# A minibinder for ribosomal protein uS17, step by step

Our target was bacterial uS17, a protein of the small ribosomal subunit. The site was a stretch of strands and adjoining loops, rich in lysine and arginine, with nonpolar and aromatic side chains among the charges.

Target sequence: MSENIENTETVAKATQRHRRQLTGEVVSKVPKSKTAVVKVTRTYLHPQYRKYVRRSKKYMTHDENDTTEVGDIIVIEECRPVSKRKRWRLRSIVRKNI

We began with this 84-residue helical minibinder: PDIELIELIEKEFDELVDSMLKAMYEYFEENNIEGEEAEELFMEVFELIQEVYDIRDEKIKEILGFPLEDDFEDIEDIFEELFQ

Here is the predicted structure of the unmutated complex.
Amino acid sequence: MSENIENTETVAKATQRHRRQLTGEVVSKVPKSKTAVVKVTRTYLHPQYRKYVRRSKKYMTHDENDTTEVGDIIVIEECRPVSKRKRWRLRSIVRKNI
Amino acid sequence: PDIELIELIEKEFDELVDSMLKAMYEYFEENNIEGEEAEELFMEVFELIQEVYDIRDEKIKEILGFPLEDDFEDIEDIFEELFQ
């Protein structure tokens, strides 16, 4: 009865293949460059007051094909840095601005 | 309570960031800056914008005694992946 399972699988470090995604609105574009500024608004429940707080933040987003326009609602995803601080890229366009 | 003050701070800092971007785009137009040059200058402006957000977060932390949960948002995503 001593047939142990020496299946000590995987010294391997955890390989995370997760990409965070955010939904926001394109608020501006850097002229003739592949960079969009995206405003993401989130709602947080304040734990003590039990009230919702709205916070927003602007993200530098890479738009490789320059397909977005100001007013578009898009999904951005975390990516390997394309440049110093460009860690987000266009994933999909949810709604085009008319 | 503090919620009204926090909302005012969020609004004021968002307007400050908008003003910084507006000034940058006006500078680009006045000097015909575009393309890679515009992007490099934008990266420098964006570093300043991140410092503005850091100041906002410090002020809110002083008012509440704890930070709002922006950073937990990222941490929770990572933890959720680990629990799969």

Every structure and binding effect here was inferred by computation rather than observed.

At the outset, the binder's first two helices supplied most of the interface. Its acidic residues met target K39, R55, K58 and R85, while its F42 and F46 rested against target M60. A script chose the substitutions, and each step was compared with the current lead, the best design up to that point.

## Step 1: D18N/E69P

We first evaluated D18N/E69P, and this binder was predicted to bind about as strongly as the start. In helix 1, N18 replaced a salt bridge to target K58 with a hydrogen bond. In a binder loop, E69 had only grazed target Y44, whereas P69 lay against it and made a backbone hydrogen bond. The loss and gain may have cancelled, and the starting design remained the current lead.

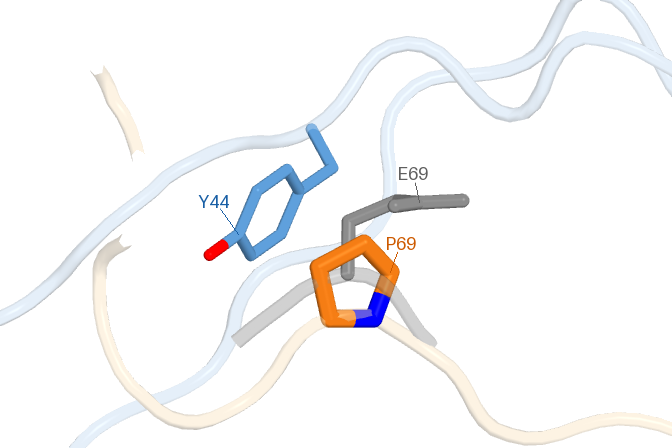
Binder E69P beside target Y44, with the old side chain gray, the new one orange and the target residue blue. These views use one predicted model apiece and draw its polar contacts as dashes; a bond that most other predictions lack is treated as absent in the text.

## Step 2: D2A/E10I

Once D2A/E10I was introduced, the predicted interaction weakened. Near the binder's N-terminus, A2 gave up a faint contact with target Y49. In helix 1, I10 still touched target R55 but could not form the glutamate's salt bridge, and binder D14 lost its bridges to target K39 and K58. Poorer charge pairing seemed the likely cause, though neither substitution was tested alone. We kept neither.

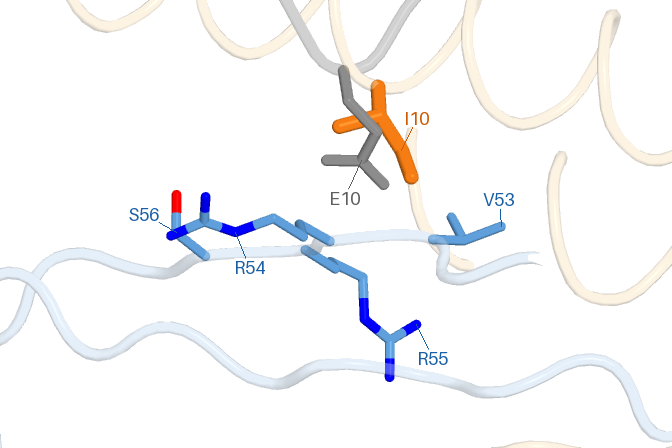
Binder E10I with target V53, R54, R55 and S56.

## Step 3: E39D

Within the binder, E39D left the predicted affinity about the same. The shorter acid in helix 2 preserved the hydrogen bonds to target S33 and T35 and leaned on S33, but lost the salt bridge to K86. That bridge therefore looked dispensable. The current lead stood.

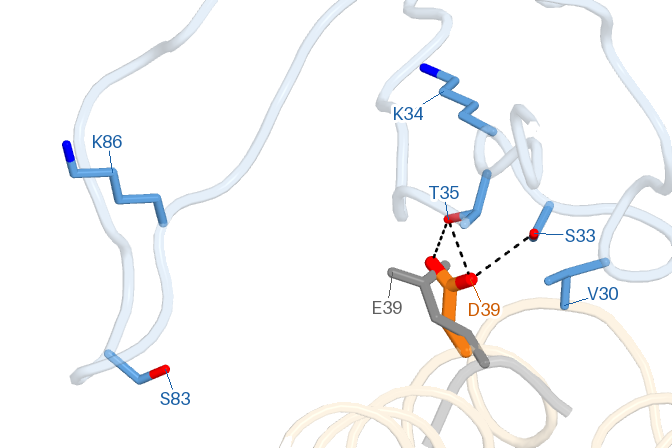
Binder E39D among target residues including S33, T35 and K86.

## Step 4: F66L/L82F

Next we evaluated F66L/L82F, which was predicted to bind more strongly than the current lead. Direct contacts hardly explained this: binder loop position 66 stopped grazing target H46, and helix 3 position 82, previously without a steady partner, just brushed P47.

Elsewhere, however, binder E76 now rested on target R42, hydrogen-bonded to Y44 and formed a salt bridge with R55. The pair may have acted indirectly, by changing how helix 3 sat. We carried both substitutions forward.

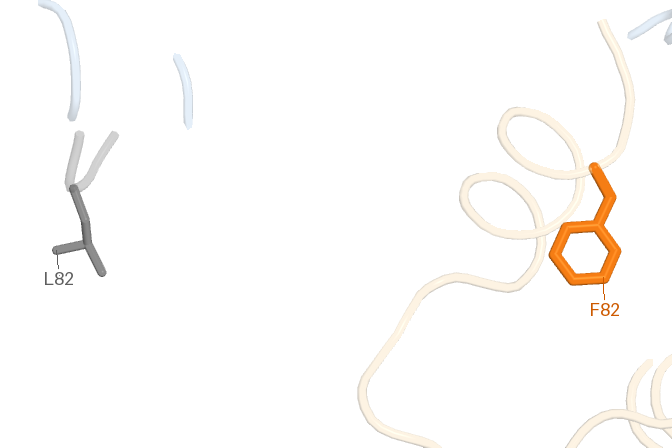
Binder L82F, with the old binder laid onto the new pose and no target residue near enough to draw.

## Step 5: E47D

With E47D in place, the modelled interaction persisted essentially unaltered. Either acid at this helix 2 position lay against target R85 and formed a salt bridge, perhaps because the flexible arginine could accommodate a shorter partner. We stayed with E47.

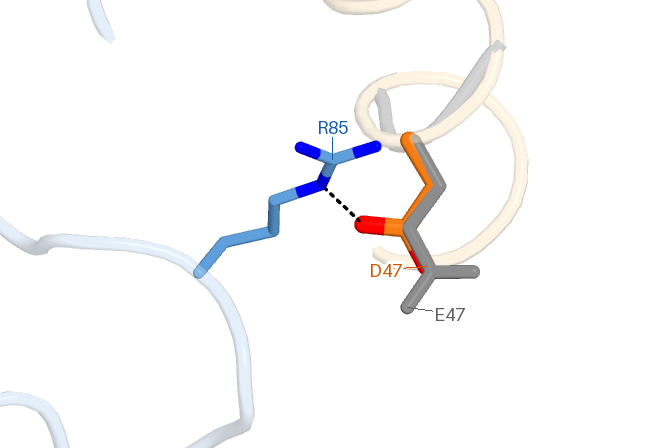
Binder E47D beside target R85, with the old binder laid onto the new pose.

## Step 6: I3W

The I3W substitution increased the binder's predicted affinity. At the start of helix 1, isoleucine had touched target H46, K51 and V53. Tryptophan kept those partners and added Y49, while binder I6 and F79 both settled against target V53. The broad indole ring probably covered this partly aromatic patch more fully. W3 joined L66 and F82 in the current lead.

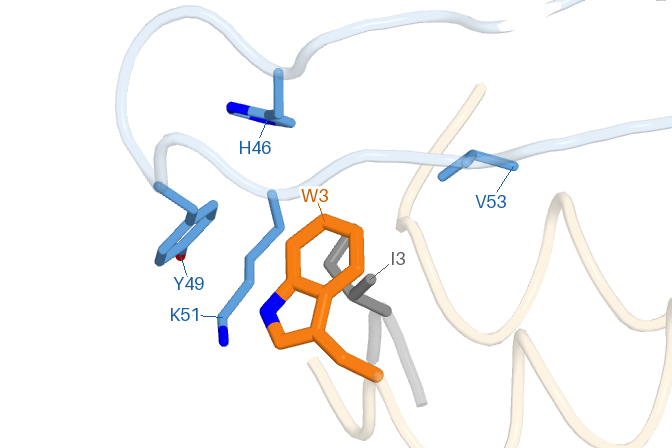
Binder I3W with target H46, Y49, K51 and V53.

## Step 7: E47D/E76A

We evaluated E47D/E76A, and this binder was expected to bind far more weakly than the current lead. D47 retained the salt bridge to target R85. In helix 3, however, A76 lost the glutamate's bridges to target R42 and R55 and its hydrogen bond to Y44, and the binder shifted. Since E47D alone had been neutral in the previous lead, E76A was the likelier cause. We dropped the pair.

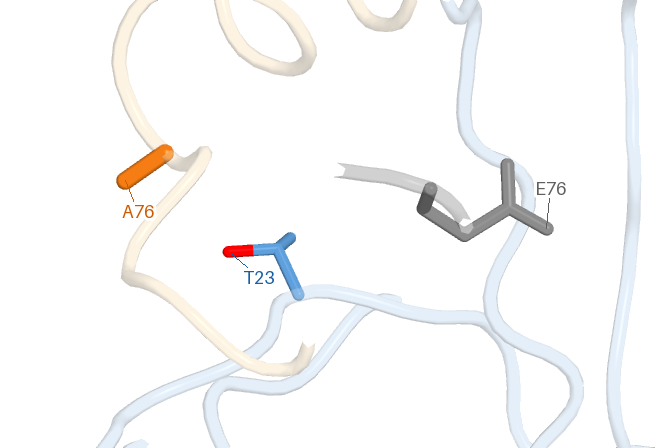
Binder E76A with target T23, the old binder overlaid on the new pose.

## Step 8: F83L

Once F83L was introduced, the computed interaction weakened sharply. In the binder's C-terminal tail, phenylalanine had nestled against target Y44, L45 and H46. Leucine found no lasting contact, the pose moved, and binder E76 let go of target R42. A greasy side chain was apparently not enough, and the flat ring may have anchored the tail. F83 stayed.

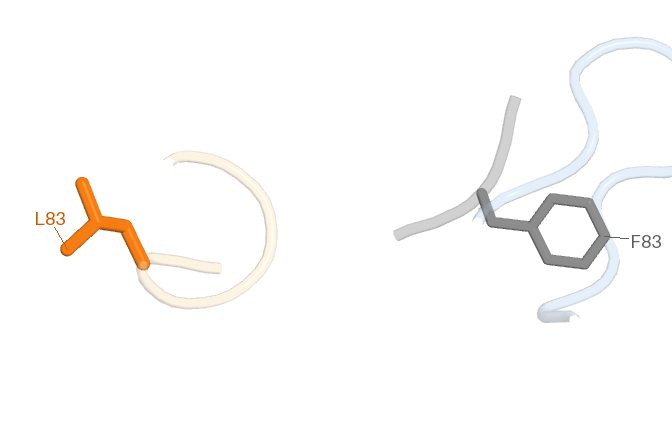
Binder F83L, with the old binder overlaid on the new pose and no target residue within drawing range.

## Step 9: D74E/I75A

Within the binder, D74E/I75A decreased the predicted affinity. Loop residue E74 kept the salt bridge to target R20 and added packing against it. At the start of helix 3, A75 lost the isoleucine's contact with target R55 and only skimmed R42 and Y44. Reduced bulk might have mattered, but the two effects were not separated. Neither substitution was kept.

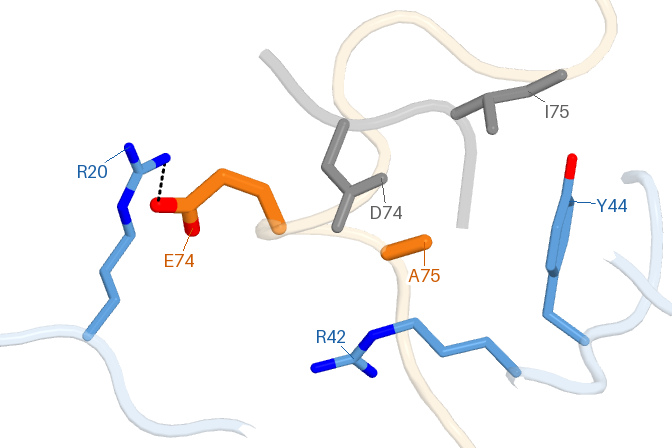
Binder D74E/I75A with target R20, R42 and Y44, the old binder laid onto the new pose.

## Step 10: L21M/I75F

We then evaluated L21M/I75F, which was modelled to bind more weakly than the current lead. In helix 1, M21 kept target K58 and added V37, while F75 met R55 as isoleucine had. Those contacts did not explain the decline. Losses elsewhere, including binder E76's salt bridge to target R42, suggested that the new shapes disturbed other parts of the interface. We set both aside.

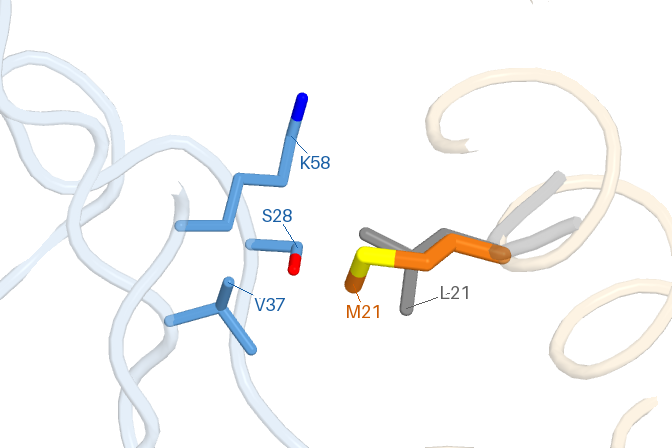
Binder L21M with target S28, V37 and K58.

## Step 11: F79L/Q84I

After F79L/Q84I was introduced, the predicted interaction held about steady. In helix 3, L79 still met target Y44 and R55, though no longer V53. At the binder's last position, I84 preserved both the contact with target P47 and the hydrogen bond to L45, which ran between backbones and so needed no glutamine. The current lead was unchanged.

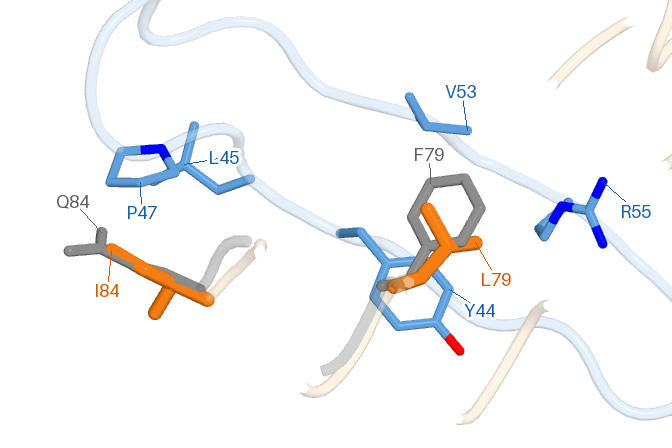
Binder F79L/Q84I with target Y44, L45, P47, V53 and R55.

## Step 12: Y53F/D57V

The Y53F/D57V pair greatly decreased the binder's expected affinity. Both positions lay in helix 2. F53 still rested on target K57 but lacked the hydroxyl that had bonded to the K58 backbone, and V57 lost the aspartate's salt bridge to R55. Either polar loss, or both, could have been responsible. We discarded the pair.

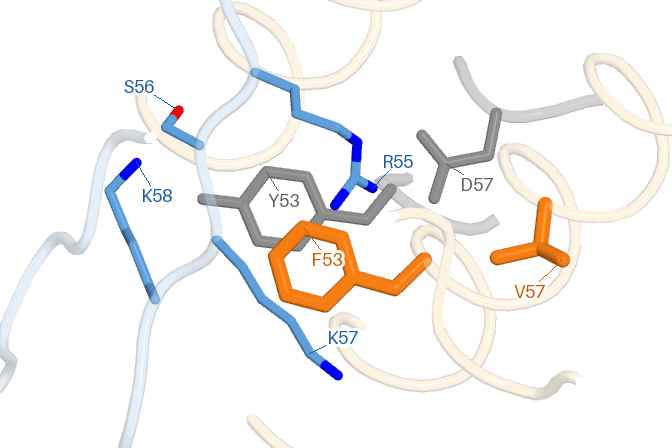
Binder Y53F/D57V with target R55, S56, K57 and K58.

## Step 13: F42D

We evaluated F42D, and predicted binding was weaker than for the current lead. This helix 2 phenylalanine had covered target V30, T35, V37 and M60. Aspartate gained hydrogen bonds to S33 and T35 but lost both valines. The new bonds probably could not repay the cost of putting a charge on a largely nonpolar patch. F42 stayed.

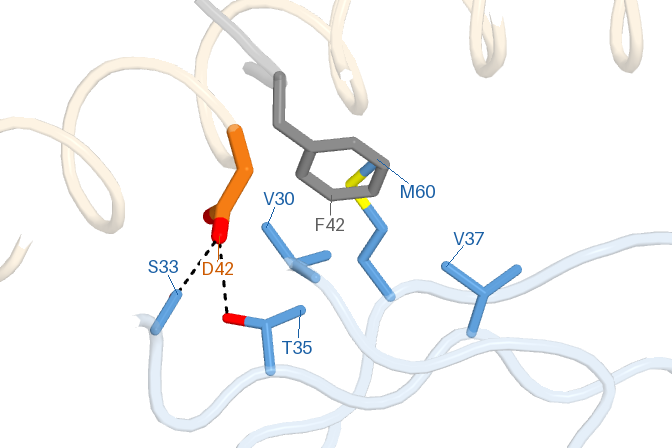
Binder F42D with target V30, S33, T35, V37 and M60.

## Step 14: W3D/F83W

Once W3D/F83W was introduced, the modelled interaction weakened. Binder D3 held on to target Y49 but lost H46, K51 and V53. At the other end of the binder, W83 merely brushed target L45, where phenylalanine had spanned Y44 to H46. Both ends lost packing, so neither could take the blame alone, and we kept neither.

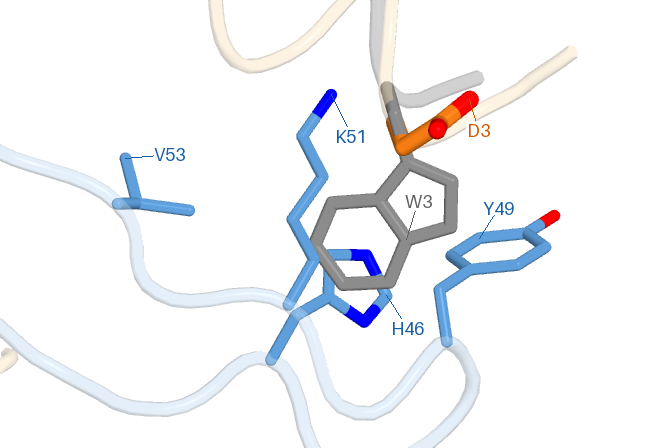
Binder W3D with target H46, Y49, K51 and V53.

## Step 15: F42Y/F79W

Within the binder, F42Y/F79W lowered the predicted affinity steeply. Y42 kept the same target partners as phenylalanine. W79 left target Y44, V53 and R55 for a glancing contact with T43, and the binder repositioned. Because leucine had been tolerated at 79, excess bulk there was a plausible cause, although the new hydroxyl at 42 could have contributed. Both were dropped.

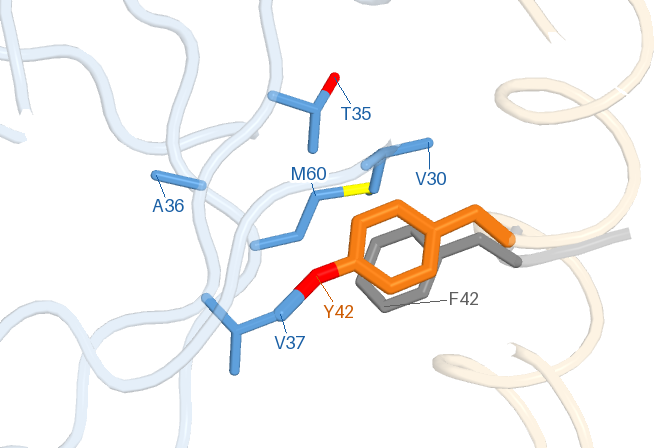
Binder F42Y with target V30, T35, A36, V37 and M60.

## Step 16: L21Y

We evaluated L21Y, and this binder was computed to bind far more weakly than the current lead. Like methionine earlier, tyrosine reached target V37 as well as K58. But the pose changed, and K58 lost its salt bridge with binder D14 and its packing with F46. The large ring may have crowded the residues around that lysine. We retained L21.

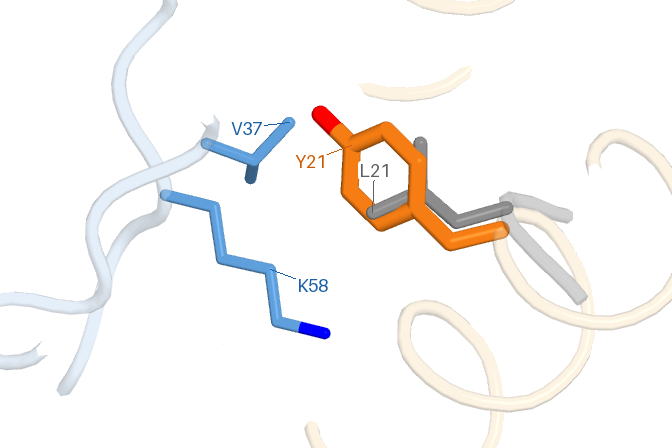
Binder L21Y with target V37 and K58.

## Step 17: Y25F

With Y25F introduced, the predicted interaction weakened. The helix 1 ring still lay against target S28, K29 and P31, and even added V30, but its hydrogen bond to S28 was gone. Farther away, binder E76 lost its polar links to target Y44 and R55. The hydroxyl seemed to help position the binder, and Y25 stayed.

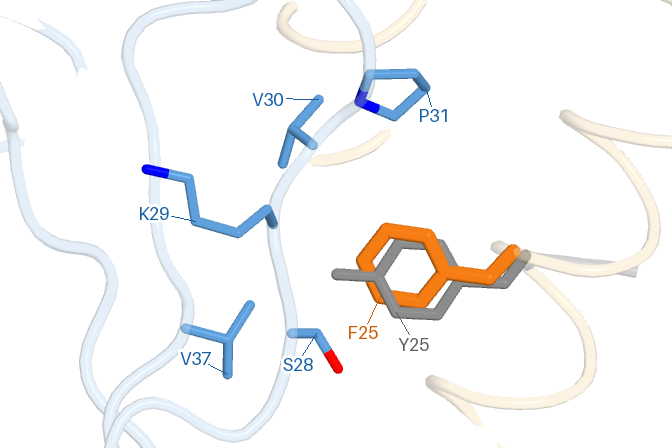
Binder Y25F with target S28, K29, V30, P31 and V37.

## Step 18: E76P

The E76P substitution decreased the binder's modelled affinity. Proline only skimmed target T43 and Y44, giving up the salt bridges to R42 and R55 and the hydrogen bond to Y44, and the binder moved. Proline can also distort a helix, but the earlier alanine variant pointed to the missing glutamate as the shared cause. We kept E76.

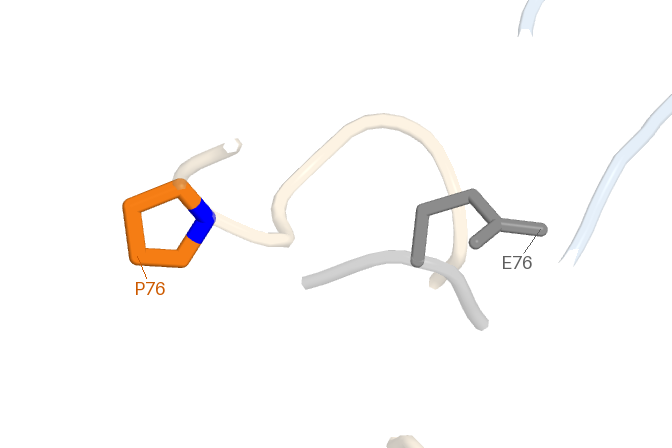
Binder E76P, with the old binder laid onto the new pose and no target residue close enough to show.

## The final design: I3W/F66L/L82F

The best design overall came from step 6. It carried I3W/F66L/L82F and was predicted to bind far better than the start.

Final sequence: PDWELIELIEKEFDELVDSMLKAMYEYFEENNIEGEEAEELFMEVFELIQEVYDIRDEKIKEILGLPLEDDFEDIEDIFEEFFQ

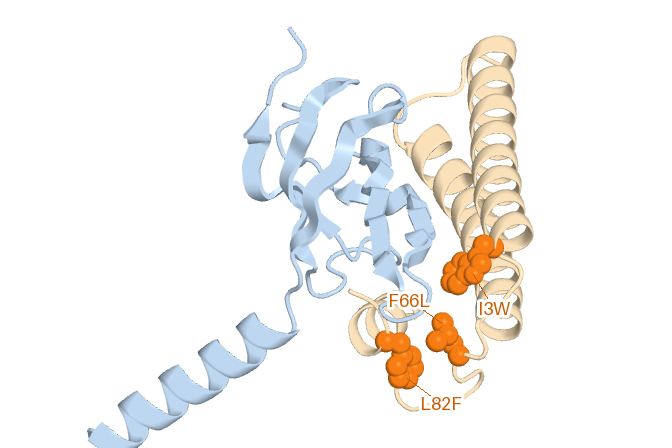
The whole final complex, with the target pale blue, the binder pale orange and the I3W/F66L/L82F side chains as orange spheres.

So what did this target want? The predictions favored acids facing its basic residues. The clearest case was binder E76, between target R42, Y44 and R55. Binder E10 and D57 also paired with R55, though they were changed only alongside other positions. At binder positions 39 and 47, either acid served.

They also favored aromatic rings of suitable shape: binder W3 on the target patch around Y49 and V53, F42 over V30, V37 and M60, and F83 along Y44 to H46. Tyrosine suited binder position 25, and possibly 53, where the hydroxyl made a hydrogen bond. Binder L66 and F82 helped as a pair despite scarcely meeting the target.

The predictions argued against stripping away those acids and hydroxyls at 76 and 25, putting charge on the nonpolar patches, or trading F83 for leucine. They also disfavored extra bulk at binder position 21, and probably 79. At 21, a larger side chain reached more of the target and still gave weaker predicted binding, so each new contact had to be weighed against what was lost elsewhere.